Researcher: Which surface of the target, a tetratricopeptide repeat protein from Cytophagales, does this nanobody cover?

The target is: MSNLSRIDLLKQFVKDEPDNPFNLYALALEYQNTDVGQAVRYFDQLLAQHPEYLPTYFHAAALQAELEAIEKAQVIYKAGIELATAQNDQHSLRELKNAYQNFLFENDLED

The starting nanobody is: EVQLVESGGGLVQAGGSLRLSCAASGRTSSIKITGWFRQAPGKERTFVARINIDLDIDYYADSVKGRFTISRDNAKNTVYLQMNSLKPEDTAIYYCAAGKRLTSATEYDYWGQGTQVTVSS

This is the structural model for those sequences.
Amino acid sequence: MSNLSRIDLLKQFVKDEPDNPFNLYALALEYQNTDVGQAVRYFDQLLAQHPEYLPTYFHAAALQAELEAIEKAQVIYKAGIELATAQNDQHSLRELKNAYQNFLFENDLED
Amino acid sequence: EVQLVESGGGLVQAGGSLRLSCAASGRTSSIKITGWFRQAPGKERTFVARINIDLDIDYYADSVKGRFTISRDNAKNTVYLQMNSLKPEDTAIYYCAAGKRLTSATEYDYWGQGTQVTVSS
Repeated sequence: MSNLSRIDLLKQFVKDEPDNPFNLYALALEYQNTDVGQAVRYFDQLLAQHPEYLPTYFHAAALQAELEAIEKAQVIYKAGIELATAQNDQHSLRELKNAYQNFLFENDLED
Repeated sequence: EVQLVESGGGLVQAGGSLRLSCAASGRTSSIKITGWFRQAPGKERTFVARINIDLDIDYYADSVKGRFTISRDNAKNTVYLQMNSLKPEDTAIYYCAAGKRLTSATEYDYWGQGTQVTVSS
């Protein structure tokens, strides 16, 4: 069996388990520093297919902010905070709130 | 306090097209996601399509991908389902649903009464 790139392997995992959001999330993370367009595509797929998958929100919002999609970033941050609250995930809630406050400051925004 | 009313159903021959409308009234500014579901006789209600209003992201069931298109007219508070290349398997009651949270993909807060779509061979 030939060795596969990490991305090729993750794509096979998505094919084998199409309802598992972790594989899509891992793909988005692999792409975010190498192919921003693909990273956005996989994060958008996560938001569309698995809106309850909390790990998506921090990274998806941060990437949109980096791309200067400010309105999108703000919507994703706020939704992630609401979801973390509903799931009682205090660690994620603290991380998301901190990232959101930094985002507001960096973009001269008020909430 | 949101009411949803579907329209546009009817009888159509296989290969034909229909456009369904879902008109929302009441506190419509609270709606963040709108979806379409369908239920064939004797079967469970299944997902067809949804649109996230703020992110402009749509999603489709595999069985309708490429044939159906969901869209929205914000000025009319109406969501549409354009159904092309219809098949007898598409015969069902079609329901519109709306959610107040972006994360409502599986739990919708409001439902319409449904509109019948019948596709004859």

Modeller: It covers a mostly helical patch. In CDR2, Arg50, Ile57 and Tyr59 meet the target between Asp44 and Gln49, while Asp54 and Leu55 lie around target Val75. In CDR3, Arg101, Leu102, Thr103 and Ala105 meet target Glu82, Ala79, Leu83 and Pro51, respectively. Numbering runs sequentially along each chain, without an antibody scheme. All structures and effects here come from computation, not from experiment.

Researcher: What does Leu55Ile do in CDR2?

Modeller: It is predicted to weaken binding relative to the starting design, our incumbent. Leucine nestles against target Lys72, Val75 and Ile76, whereas the mutant cannot be placed reliably. Isoleucine is equally large but branches nearer the backbone, so shape may matter here.

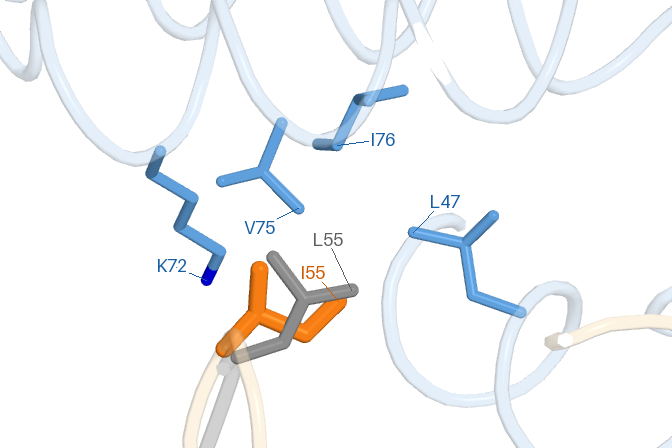
Leu55Ile, with the old side chain gray, the new one orange, and target Leu47, Lys72, Val75 and Ile76 blue. Here and below, any dashes link polar atoms that lie close in one sampled model; the description keeps to bonds found in a majority of the models.

Researcher: And Arg50Tyr, in the same loop?

Modeller: The predicted effect is negative. Arginine donates a hydrogen bond to the backbone of target Ala48. The mutant's position is uncertain, but a rigid phenol may be unable to reproduce that bond.

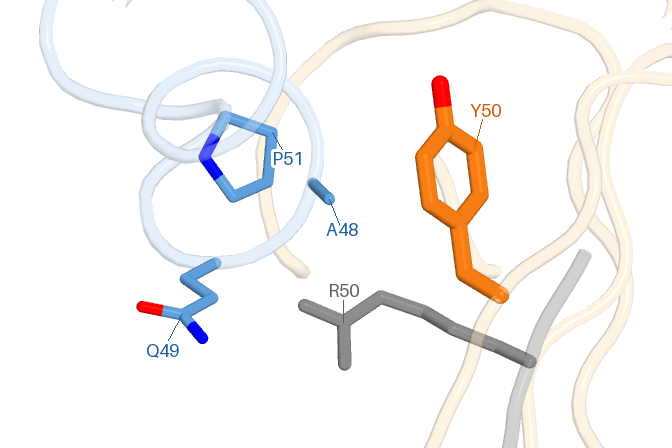
Arg50Tyr beside target Ala48, Gln49 and Pro51.

Researcher: How does Leu55Tyr fare?

Modeller: It is inferior by the score, and no dependable binding arrangement emerges. A large ring with a hydroxyl plausibly suits the nonpolar surface of target Val75 and Ile76 less well than leucine does.

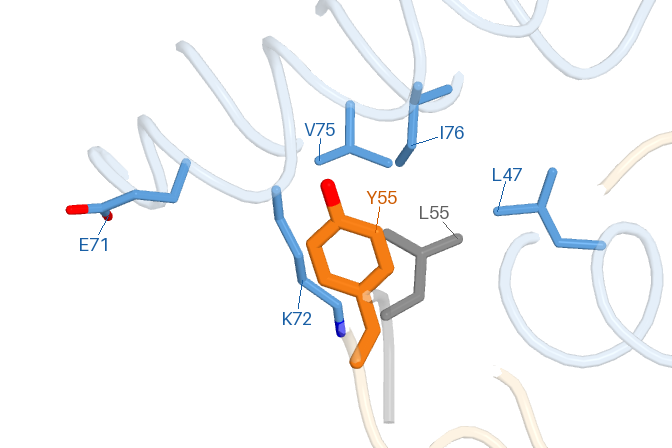
Leu55Tyr laid onto the earlier pose, with target Leu47, Glu71, Lys72, Val75 and Ile76.

Researcher: What about Tyr59Pro, further along CDR2?

Modeller: It is predicted to destabilize the complex. Tyrosine rests against target Ala48 and Gln49, while the mutant's contacts are unresolved. Proline removes both the aromatic ring and a backbone hydrogen bond donor, and either loss could matter.

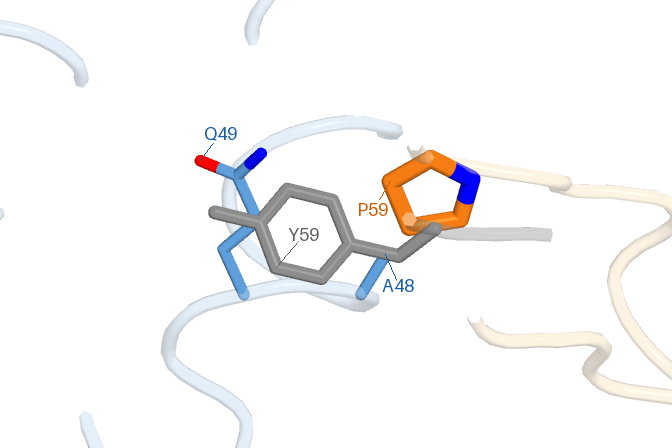
Tyr59Pro with target Ala48 and Gln49.

Researcher: In CDR3, what comes of Thr103Met?

Modeller: This mutation is predicted to impair binding. Threonine sits against target Leu83, and with methionine the nanobody has no clear placement. The longer chain may be hard to accommodate, despite that hydrophobic neighbour.

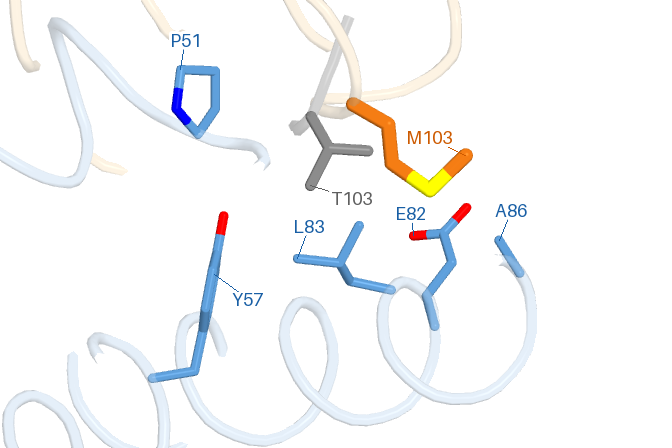
Thr103Met among target Pro51, Tyr57, Glu82, Leu83 and Ala86.

Researcher: And Thr103Val?

Modeller: It is inferior by the score too, with an uncertain geometry. Valine keeps the shape that threonine presents to target Leu83 but replaces the hydroxyl with a methyl. Both replacements lack that hydroxyl, which suggests it is useful, although no contact shows why.

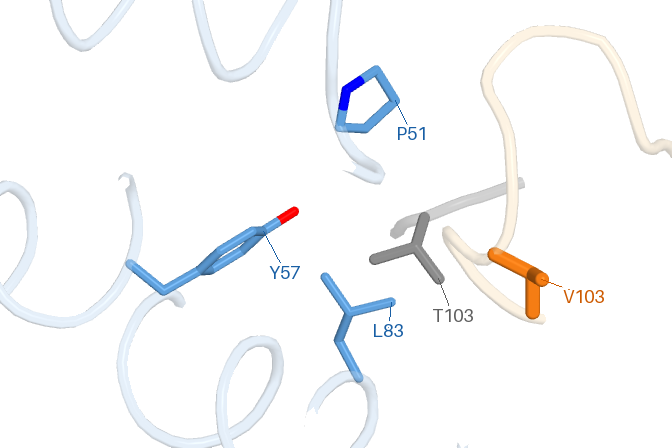
Thr103Val laid onto the earlier pose, with target Pro51, Tyr57 and Leu83.

Researcher: Back in CDR2, what does Leu55Phe give?

Modeller: It is predicted to weaken binding. Leucine's fit against target Lys72, Val75 and Ile76 gives way to an ill-defined complex. Taken with isoleucine and tyrosine, this implies that the patch selects for leucine's shape as well as its hydrophobicity.

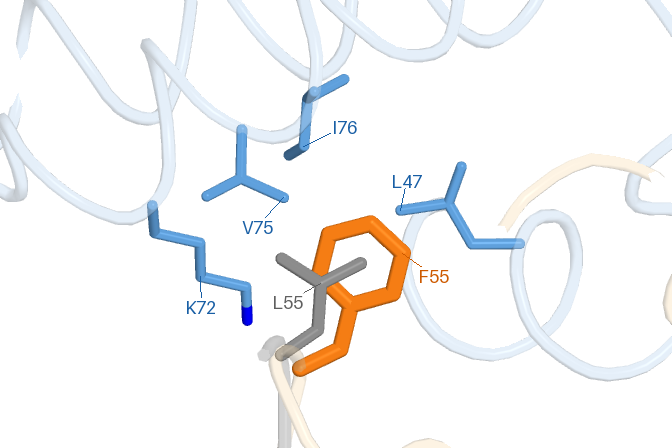
Leu55Phe near target Leu47, Lys72, Val75 and Ile76.

Researcher: What happens next door, with Asp54Met?

Modeller: Predicted binding is essentially unchanged, so the incumbent stays. Aspartate touches target Val75; methionine instead meets target Lys78 and Ala79 as the nanobody shifts. Binder Lys32 gains a salt bridge to target Glu82, binder Arg50 gains a hydrogen bond to the backbone of target Gln49, and binder Leu55 trades target Lys72 for Leu47. The rearrangement brings no net advantage.

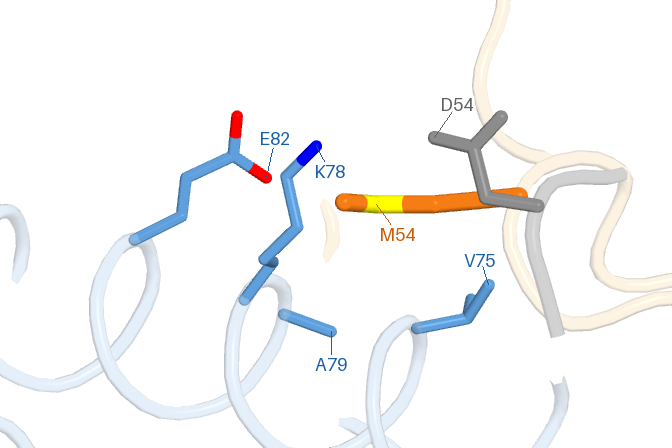
Asp54Met with the old binder laid onto the new pose, showing target Val75, Lys78, Ala79 and Glu82.

Researcher: How does Ile57Val, also in CDR2, compare?

Modeller: The predicted effect is negative. Isoleucine spans target Asp44, Leu47 and Ala48. The mutant cannot be positioned with confidence, but valine, one carbon smaller, probably fills that space less well.

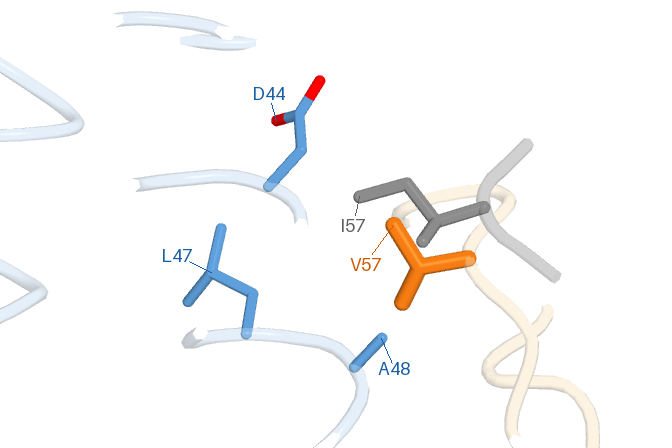
Ile57Val beside target Asp44, Leu47 and Ala48.

Researcher: And Ile57Glu?

Modeller: It is predicted to impair binding, and its contacts are unclear. In isoleucine's place, a carboxylate would face nonpolar target Leu47 and like-charged Asp44, a likely mismatch.

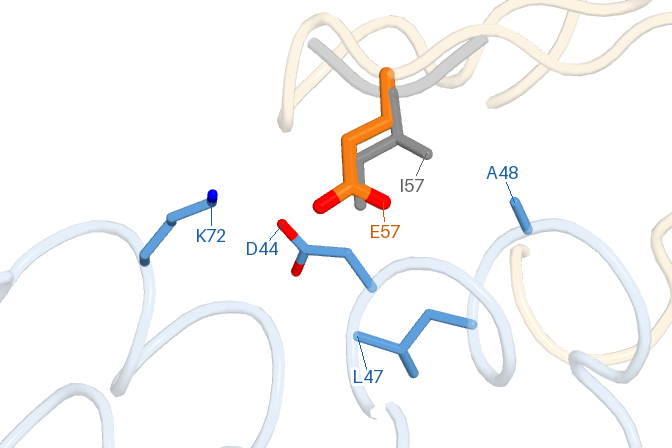
Ile57Glu laid onto the earlier pose, with target Asp44, Leu47, Ala48 and Lys72.

Researcher: What is the effect of Tyr59Arg?

Modeller: It is predicted to destabilize the complex, leaving no trustworthy arrangement. In this background, a flexible, charged chain may be a poor substitute for the ring lying on target Ala48 and Gln49.

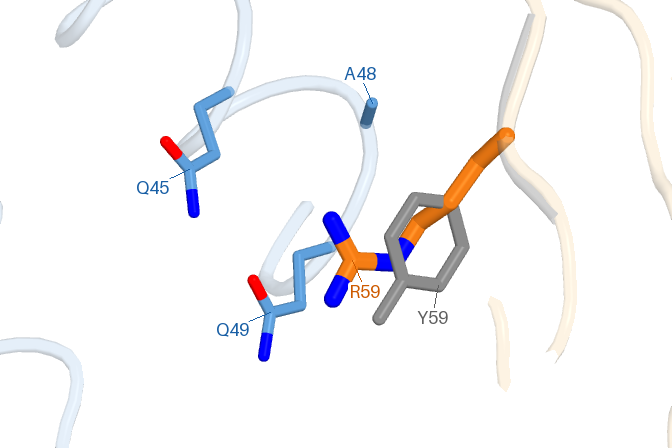
Tyr59Arg laid onto the earlier pose, with target Gln45, Ala48 and Gln49.

Researcher: What about Arg101Lys in CDR3?

Modeller: It is predicted to strengthen binding greatly, and becomes the incumbent. Arginine forms a salt bridge with target Glu82, whereas lysine keeps the charge without any lasting contact. Meanwhile binder Thr103 gains packing against target Tyr57. Perhaps the smaller side chain lets the loop settle better, but the contacts do not fully explain so large a gain.

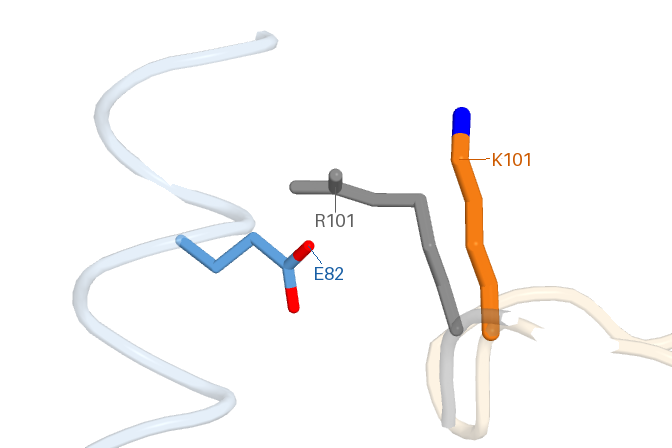
Arg101Lys with target Glu82.

Researcher: With Lys101 carried forward, what does Tyr59Asn do?

Modeller: It is far inferior by the score. The ring covering target Ala48 and Gln49 is gone, and the mutant finds no convincing placement. Small, polar asparagine may supply too little packing for CDR2 as it stands.

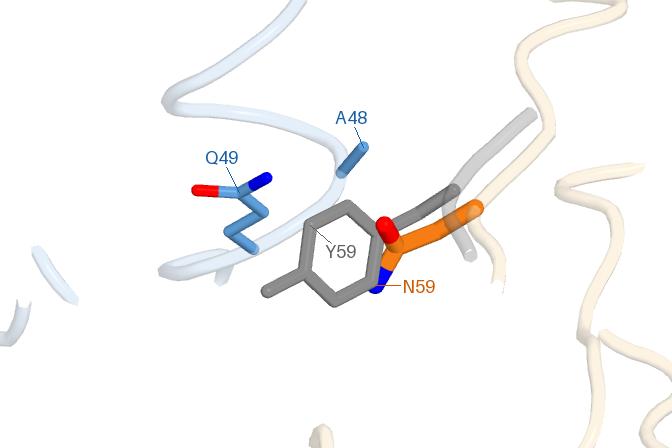
Tyr59Asn beside target Ala48 and Gln49.

Researcher: And Thr106Ser in CDR3?

Modeller: The predicted effect is strongly negative. Threonine only grazes target Glu52, and the mutant's geometry is uncertain, so contacts do not account for this. The lost methyl might help shape the loop.

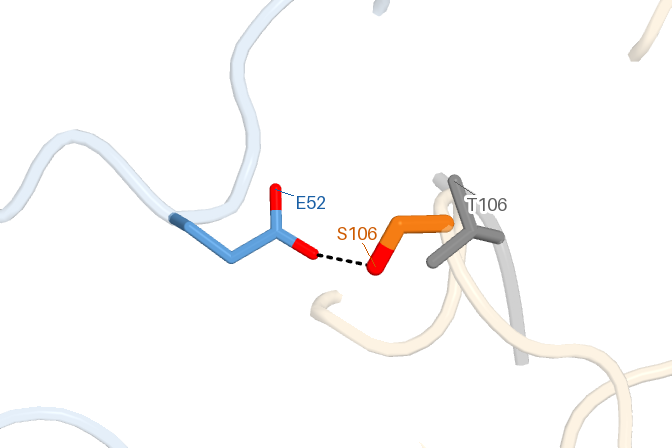
Thr106Ser with target Glu52.

Researcher: How does Asn52Leu in CDR2 fare?

Modeller: It is predicted to improve binding, making Asn52Leu+Arg101Lys the incumbent. Asparagine has no persistent partner, while leucine lies against target Leu47 and Ala48, and binder Ile57 gives up its contact with that alanine. Covering this nonpolar spot with a hydrophobic side chain probably explains the gain.

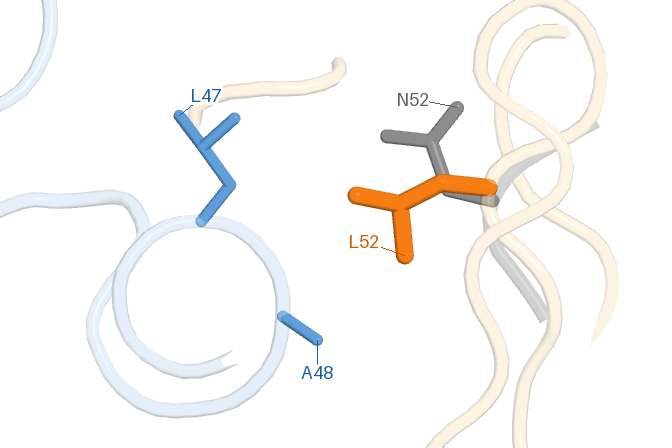
Asn52Leu beside target Leu47 and Ala48.

Researcher: On that background, what does Ile57Phe give?

Modeller: It is predicted to weaken binding sharply. Isoleucine still touches target Asp44 and Leu47, but the mutant has no reliable fit. The ring may be too bulky; with valine and glutamate also losing, the site seems to need a medium-sized nonpolar residue.

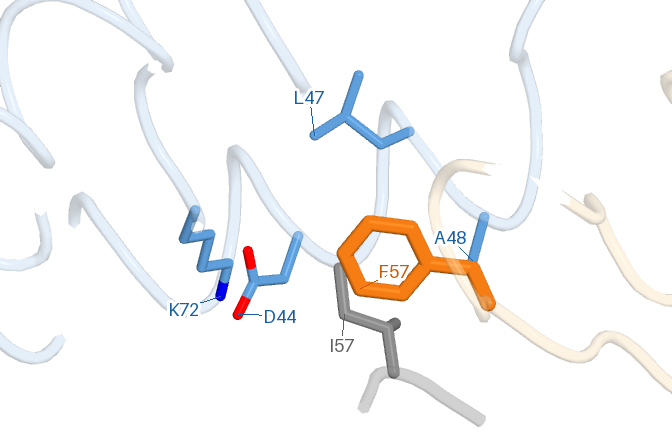
Ile57Phe near target Asp44, Leu47, Ala48 and Lys72.

Researcher: What about Lys101Tyr?

Modeller: It is inferior by the score, so lysine stays. Lysine only brushes target Glu82, and tyrosine holds no stable contact. Losing the positive charge near that acid may cost a loose attraction, though charge alone cannot explain lysine's advantage over arginine.

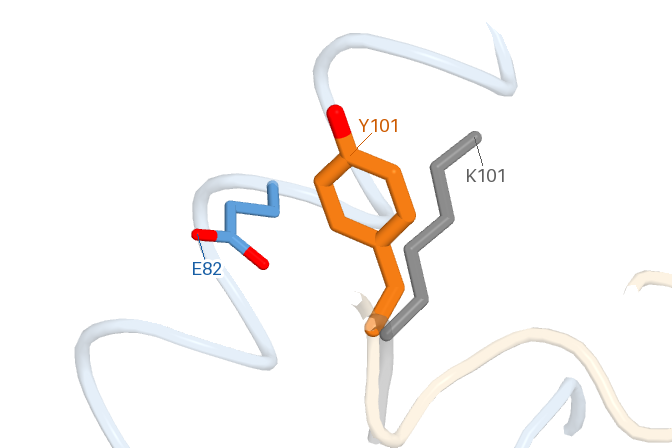
Lys101Tyr with target Glu82.

Researcher: And Tyr59Asn, now with Leu52 present?

Modeller: The predicted effect is neutral, and the incumbent keeps tyrosine. Asparagine touches target Ala48 and Gln49, as the ring does. The same mutation is very costly without Leu52, so leucine's packing nearby may make the ring dispensable.

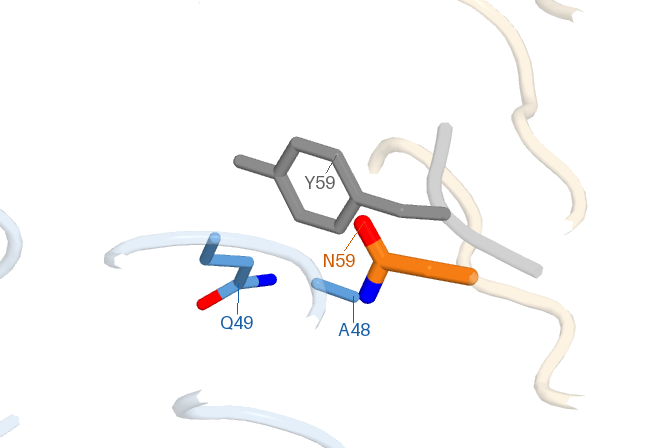
Tyr59Asn with target Ala48 and Gln49.

Researcher: Which design is best overall?

Modeller: Asn52Leu+Arg101Lys, which is far superior to the start by the score. Its interface is predicted with moderate confidence.

Its sequence is: EVQLVESGGGLVQAGGSLRLSCAASGRTSSIKITGWFRQAPGKERTFVARILIDLDIDYYADSVKGRFTISRDNAKNTVYLQMNSLKPEDTAIYYCAAGKKLTSATEYDYWGQGTQVTVSS

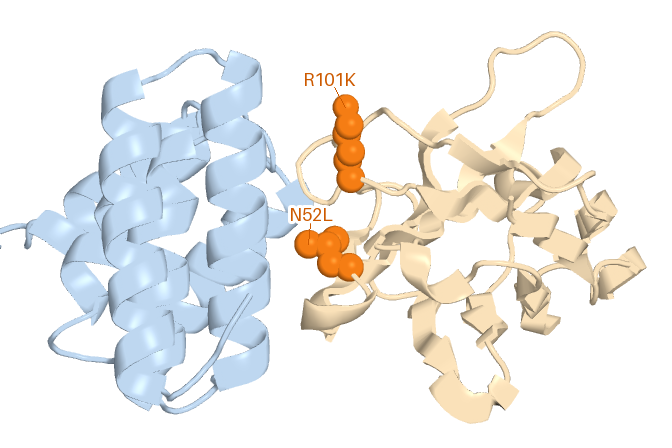
The whole final complex, with the target pale blue, the binder pale orange, and the side chains of Asn52Leu+Arg101Lys as orange spheres.

Researcher: So what does this target want from a binder?

Modeller: The predictions favor closely fitted aliphatic side chains in CDR2: Leu52 on target Leu47 and Ala48, Leu55 on target Lys72, Val75 and Ile76, and Ile57 on target Asp44 and Leu47. Binder Arg50 adds a hydrogen bond to the target's backbone, and binder Tyr59 covers target Ala48 and Gln49, with asparagine tolerated there once Leu52 is present.

In CDR3, they favor Thr103 against target Tyr57, Ala79 and Leu83, lysine over arginine or tyrosine at 101, and threonine at 106. Binder Leu102 and Ala105 add nonpolar contacts, though alternatives there are untested.

They argue against aromatic rings at binder positions 50, 55 and 57, an acid at 57, proline or arginine at 59, and methionine at 103. Even the conservative Leu55Ile, Ile57Val, Thr103Val and Thr106Ser are predicted to weaken binding, so a similar side chain is not a safe substitute on this surface.